Engineer: Which surface does the binder cover on this holo-[acyl-carrier-protein] synthase from Actinomycetaceae?

The target: MTSAAIGVDLVDVASFGEQLRQEGSVFHRVFTAREWNAALRFAPEQGASPAGRSPSGPFQESVSHLLSESSVPELPTRALHSLAARWAAKEAFIKAWSSLYYGREDPLKSTDIDWAQIEVVCDRWGRPAFRFHGRIASELDKTQEELKASLSWLLSLSHDGNYAIAWVSVNQTDLREAKEFS

The starting binder: MTKEEAWEEAWRLRIKVLANAEDGGPDPADLQRLKELWNMAFGDVSEKDSEGWRKRARVIRKAIDLLERQ

Backbone model:
Amino acid sequence: MTSAAIGVDLVDVASFGEQLRQEGSVFHRVFTAREWNAALRFAPEQGASPAGRSPSGPFQESVSHLLSESSVPELPTRALHSLAARWAAKEAFIKAWSSLYYGREDPLKSTDIDWAQIEVVCDRWGRPAFRFHGRIASELDKTQEELKASLSWLLSLSHDGNYAIAWVSVNQTDLREAKEFS
Amino acid sequence: MTKEEAWEEAWRLRIKVLANAEDGGPDPADLQRLKELWNMAFGDVSEKDSEGWRKRARVIRKAIDLLERQ
Repeated sequence: MTSAAIGVDLVDVASFGEQLRQEGSVFHRVFTAREWNAALRFAPEQGASPAGRSPSGPFQESVSHLLSESSVPELPTRALHSLAARWAAKEAFIKAWSSLYYGREDPLKSTDIDWAQIEVVCDRWGRPAFRFHGRIASELDKTQEELKASLSWLLSLSHDGNYAIAWVSVNQTDLREAKEFS
Repeated sequence: MTKEEAWEEAWRLRIKVLANAEDGGPDPADLQRLKELWNMAFGDVSEKDSEGWRKRARVIRKAIDLLERQ
């Protein structure tokens, strides 16, 4: 397994919170119900799997649409930090994925990204990971086919003071396995 | 409980119920509580209320309707 790319993003939590409270904010479409629930409750998600995939469905799209219509009340500071860190994670993921395409067109236009499809989940101990859905998942499959490699995505989050940071590493395992021991 | 308090609790509970519905189904008690909160906050909502208040009522109602349709 070889490290293939990295991405980093830094989010000003106060500025993020102001934007999140604006009517019609794009951030209302960014987070899944599970991400909102985790941030509001600070509980780890049961059964979450790193790099897992969920099938898309009409119910899940209806939920995403409903969440995008919501005005957002005043949130606890800890919830804002959690959401800001998850936003940083999604941005850092896109940067790492884009870096695999150095010198070539990105796999998706920025306007085609459905940010909720880059879901951040945590295990029982609060360790973060990605869960990919919909078009993001299918475009990642295309990237793996083009590279003839399996990709694994690692995520670390931190916050201090008014900032949240995410670091994403993508590791690559060549499916065309070199002839070892020959 | 005040209407504003019922709204805030309904907003949070809606998130929990929707999240659980994606992961194996909502707790029926939570869905029933969400309906009770809607009635407490918005049971008397009308066109005399502000657009913002009426929008809050629709946000919670749409979630209830979605969950009941399955």

Analyst: Its first and third helices cover a largely helical patch and neighboring loops, where hydrophobic side chains mix with polar and charged ones. All structures and binding effects here come from computation, not measurement.

Engineer: Taking the starting binder as the baseline, what does I15V+A19E+L66A do?

Analyst: It is computed to be unfavorable, with no reliable placement. Binder I15 and L66 originally rest against target W36 and F59, respectively, and shrinking them probably sacrifices hydrophobic contact. Glutamate at 19 may also crowd target A33 and N37.

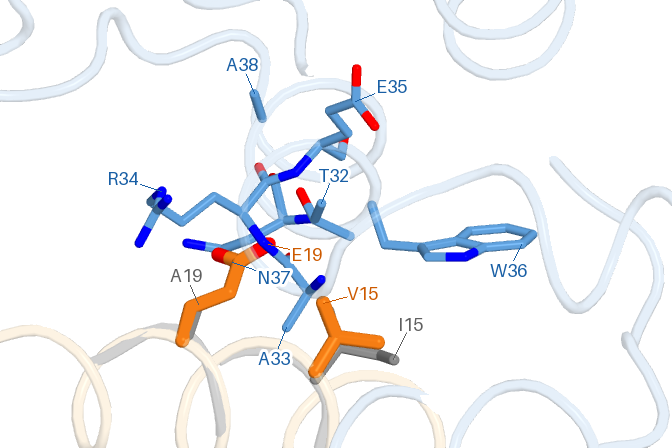
I15V and A19E overlaid on the earlier pose near target A33, W36 and N37, with old side chains gray, new ones orange and target residues blue. Only one of the repeated predictions is pictured each time, with dashes for its possible hydrogen bonds; the description keeps to bonds found in a majority of the models.

Engineer: And R12G+R14Q?

Analyst: That is predicted to be neutral, so the baseline stays. Binder position 12 remains peripheral, while 14 trades a hydrogen bond to target S70 for contact with target L66. Gains and losses may cancel.

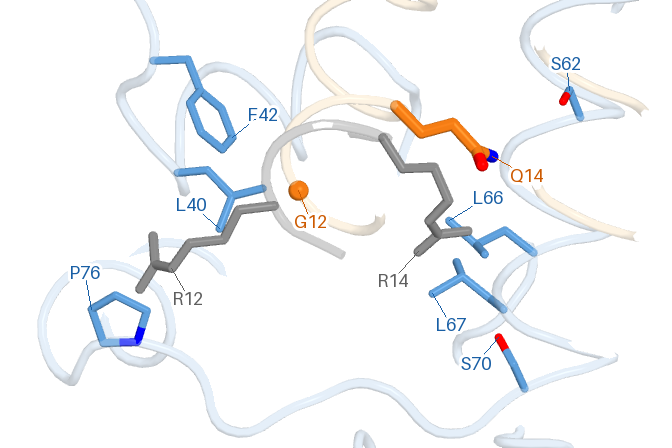
R14Q and R12G near target L40, L66 and S70.

Engineer: What about E22R+D23G?

Analyst: The mutant is inferior by the score, and its position is uncertain. Binder E22 lies against target F59 and Q60 in the baseline, and D23 pairs with target R34. Removing both acids and adding arginine plausibly suits that positive neighbor poorly.

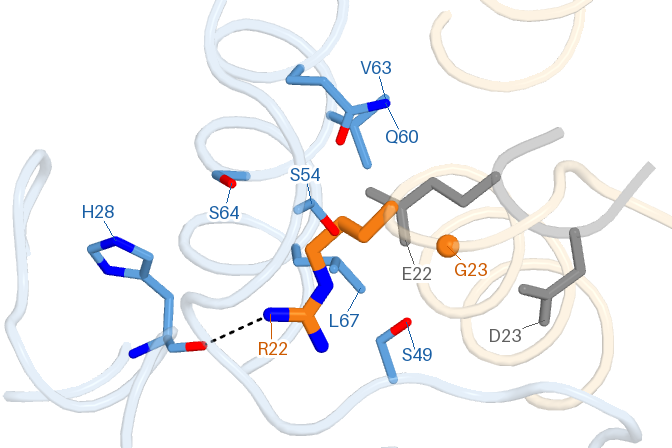
E22R and D23G with target Q60, V63 and L67.

Engineer: How does E9Q+G52S fare?

Analyst: It is predicted to be beneficial and becomes the baseline. Neither position holds a steady target contact, before or after. Binder W7, K16 and V59 gain contacts with target P73, N37 and E69, respectively, so the effect may be indirect.

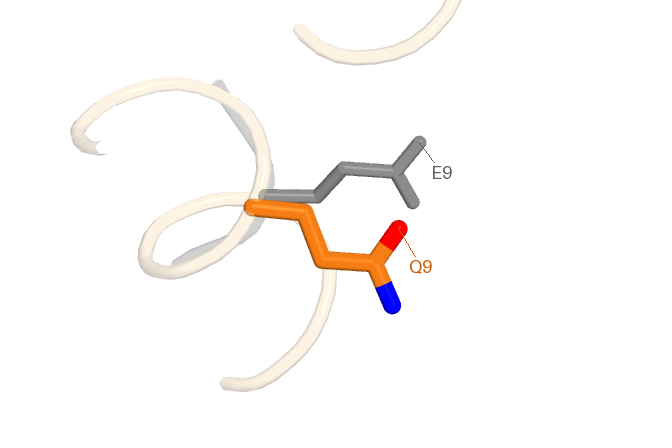
E9Q, with no target residue near enough to show.

Engineer: And E8A+R12V+N39E?

Analyst: This mutant is less likely to bind, by the model, which cannot place it reliably. Binder E8 and R12 only graze the target, around P73 and L40, and binder N39 has no steady partner, so the contacts explain little.

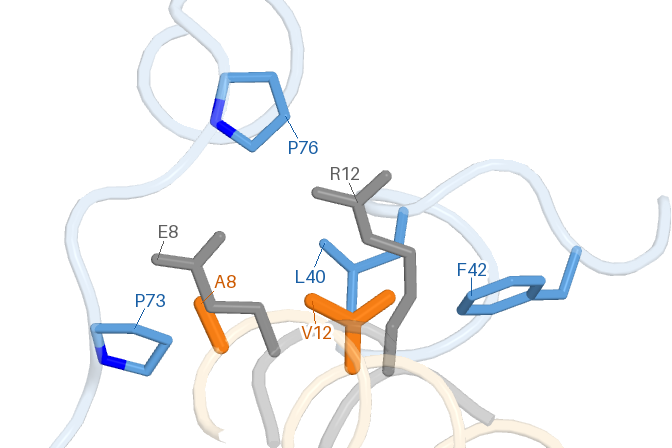
R12V and E8A near target L40, P73 and P76.

Engineer: What happens with E8D+K16M+R56F?

Analyst: It is predicted to diminish binding sharply, leaving no dependable pose. In the baseline, binder K16 meets target N37, while E8 and R56 skim target P73 and S71. Hydrophobic replacements may suit the polar partners poorly, but no change is isolated.

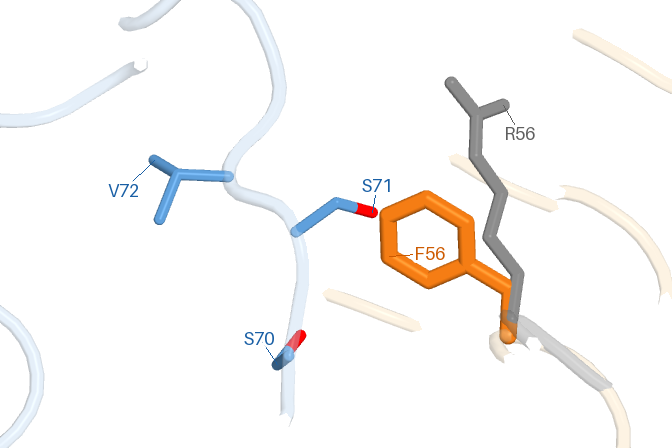
R56F overlaid on the earlier pose beside target S70, S71 and V72.

Engineer: And V17L+P26L+R61K?

Analyst: The combination is superior by the score and carries forward. None of these positions steadily touches the target, and binder K16 even loses its contact with target N37. The interface doesn't account for the gain.

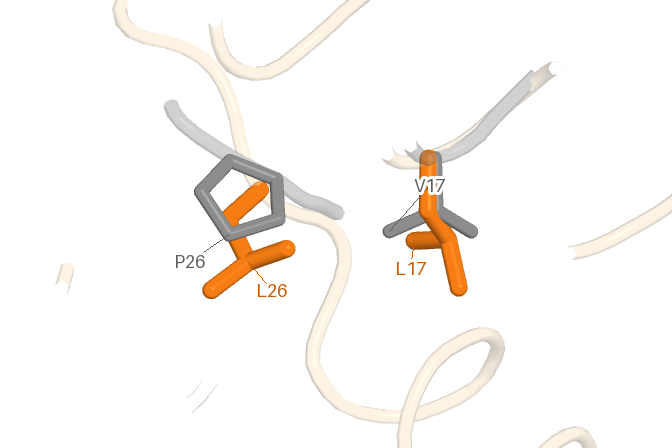
V17L and P26L, with no target residue close enough to draw.

Engineer: What does R12V+R14M do?

Analyst: It is predicted to boost binding greatly, making it the new baseline. Binder position 12 drops its faint contacts, and 14 exchanges the hydrogen bond to target S70 for contact with target L66, which binder V59 and A63 now also reach. Glutamine reached that leucine without a gain, so methionine's nonpolar character may matter, though R12V could contribute.

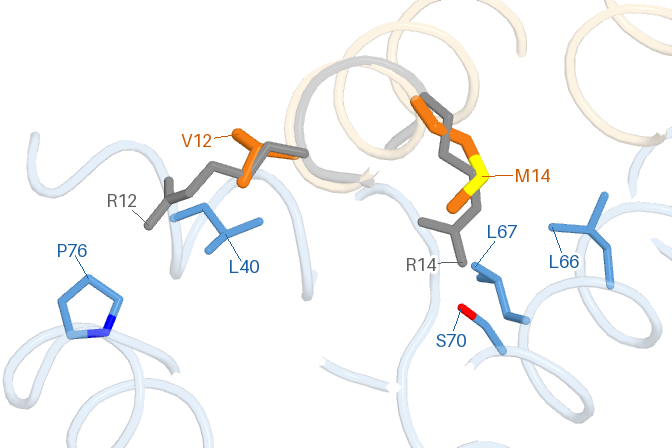
R14M and R12V near target L40, L66 and S70.

Engineer: How about L18I+L66P?

Analyst: That is computed to be highly unfavorable, and no trustworthy pose emerges. The baseline sets binder L18 against target V63, and binder L66 against target F59 and S62. Proline probably distorts the third helix, and isoleucine's branching may fit less well.

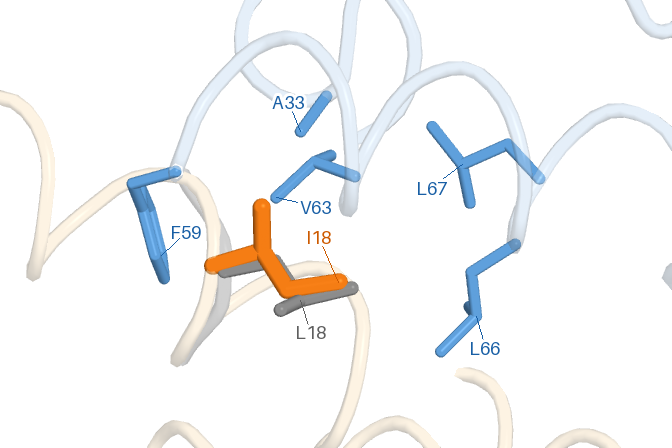
L18I overlaid on the earlier pose near target F59, V63 and L66.

Engineer: And W11V+D23Y+V59N?

Analyst: It is far less likely to bind, by the model, and lacks a convincing placement. Binder W11 normally nestles among target W36, L40, V72, P73 and L75, hydrogen bonding to S70 and the S71 backbone. Valine offers neither that bulk nor a side-chain donor. Tyrosine cannot keep the salt bridge to target R34, and asparagine puts polarity beside target L66. Any of these could contribute.

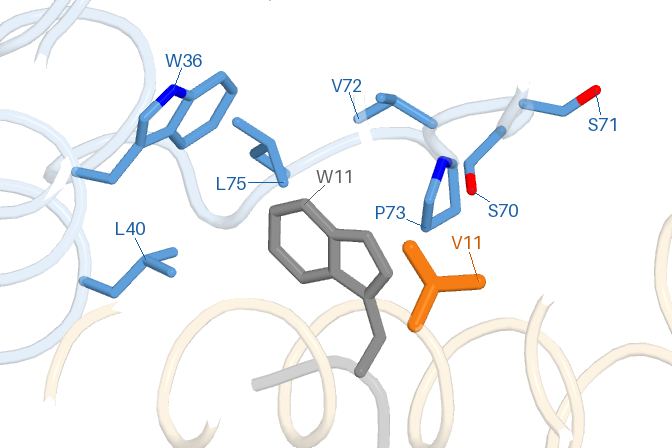
W11V among target W36, L40, V72, P73 and L75.

Engineer: What about K16Q+E22D+A63V?

Analyst: The mutant is much inferior by the score. Binder D22 gains a salt bridge to target R34 but leaves Q60, while 16 stays marginal and 63 still meets target L66. Binder W11 loses target L40 and its S70 hydrogen bond, suggesting a shift that the new salt bridge cannot offset.

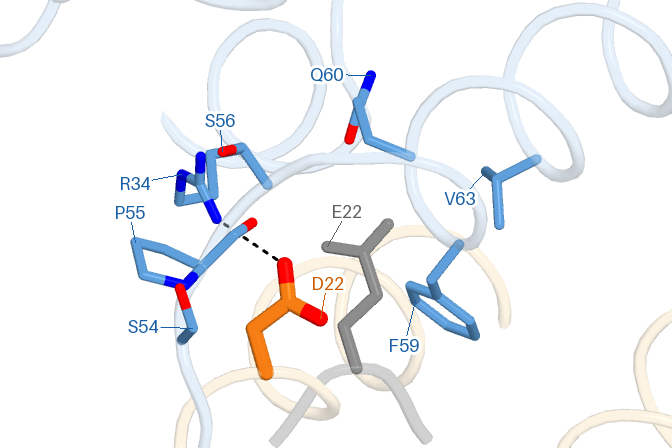
E22D near target R34, F59 and Q60.

Engineer: And L18M+L66Q?

Analyst: This is predicted to be strongly deleterious. Binder M18 keeps target V63 and adds target L66, but binder Q66 only brushes target F59 and S62, and W11 suffers the same losses. A polar amide is probably a poor partner for the F59 ring.

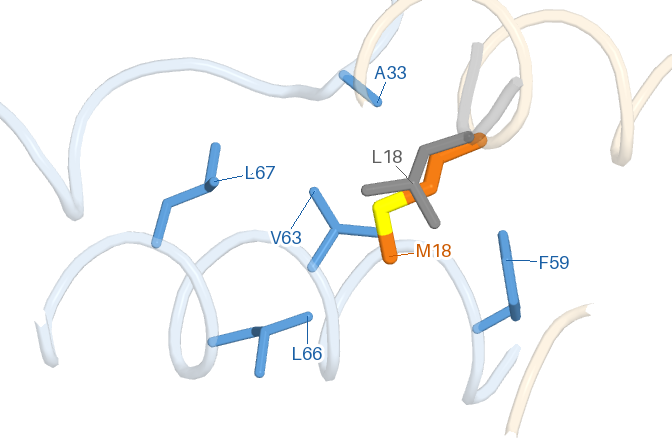
L18M near target V63, L66 and L67.

Engineer: How does Q9E+N39E compare?

Analyst: It is predicted to be neutral, and the baseline stands. Neither binder position steadily contacts the target in either form. Since reverting position 9 is tolerated here, glutamine there seems dispensable.

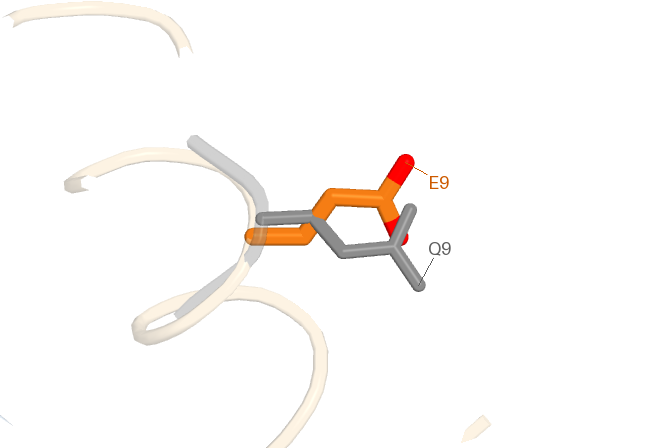
Q9E, with no target residue in drawing range.

Engineer: And M14K+K61R?

Analyst: The pair is computed to be unfavorable. Binder K14 recovers the hydrogen bond to target S70, but positions 14, 59 and 63 all lose target L66. Binder position 61 still has no steady contact, so the likelier cause is the loss of hydrophobic cover on that leucine.

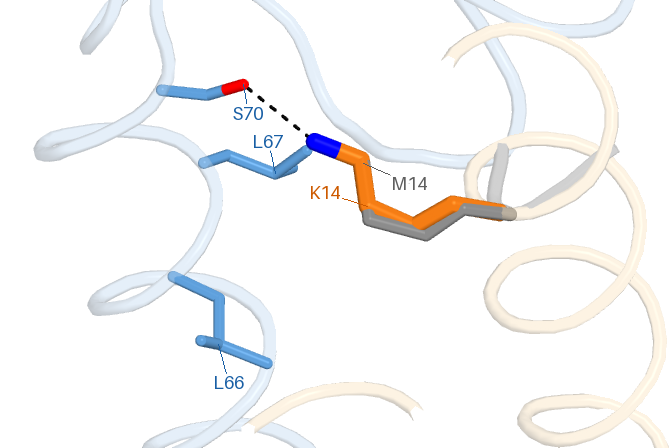
M14K beside target L66, L67 and S70.

Engineer: What does L66G+Q70H do?

Analyst: It is predicted to diminish binding considerably. Binder L66 and Q70 both lean on target F59, which their replacements hardly reach, and binder M14 and A63 lose target L66. Glycine removes the side chain and may also loosen the helix.

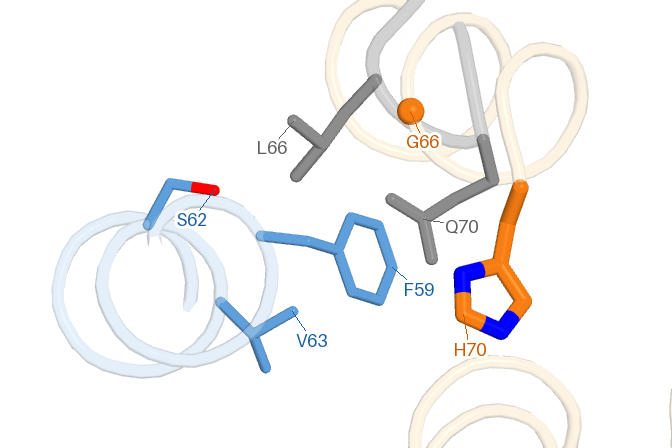
L66G and Q70H near target F59, S62 and V63.

Engineer: Which design comes out best overall?

Analyst: The one combining E9Q+G52S, V17L+P26L+R61K and R12V+R14M. It has a confidently modelled interface and is far superior to the start by the score.

Its sequence: MTKEEAWEQAWVLMIKLLANAEDGGLDPADLQRLKELWNMAFGDVSEKDSESWRKRARVIKKAIDLLERQ

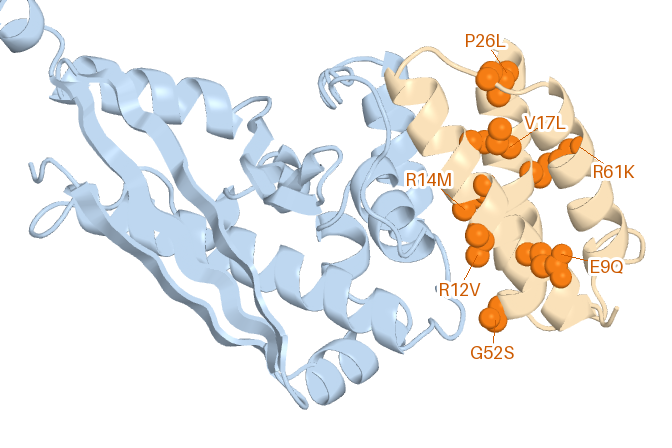
The final complex, target pale blue and binder pale orange, with side chains that differ from the start as orange spheres.

Engineer: So what does this target want from a binder?

Analyst: The predictions favor a hydrophobic core with charged edges. They keep tryptophan at binder 11, filling the pocket around target W36, with isoleucine at 15 beside it. Nonpolar M14, V59 and A63 cover target L66, binder L18 meets target V63, and a small A19 fits by target A33. Leucine at binder 66 covers target F59, and every mutant replacing it fares worse. At the edges, binder E22 lies against target Q60, while D23 and K62 pair with target R34 and E69.

Because the changes come in groups, individual roles remain inferences. Still, the predictions argue against shrinking the hydrophobic anchors, putting proline or glycine in place of binder L66, removing the acid facing target R34, or giving up nonpolar contact at binder 14 for a hydrogen bond.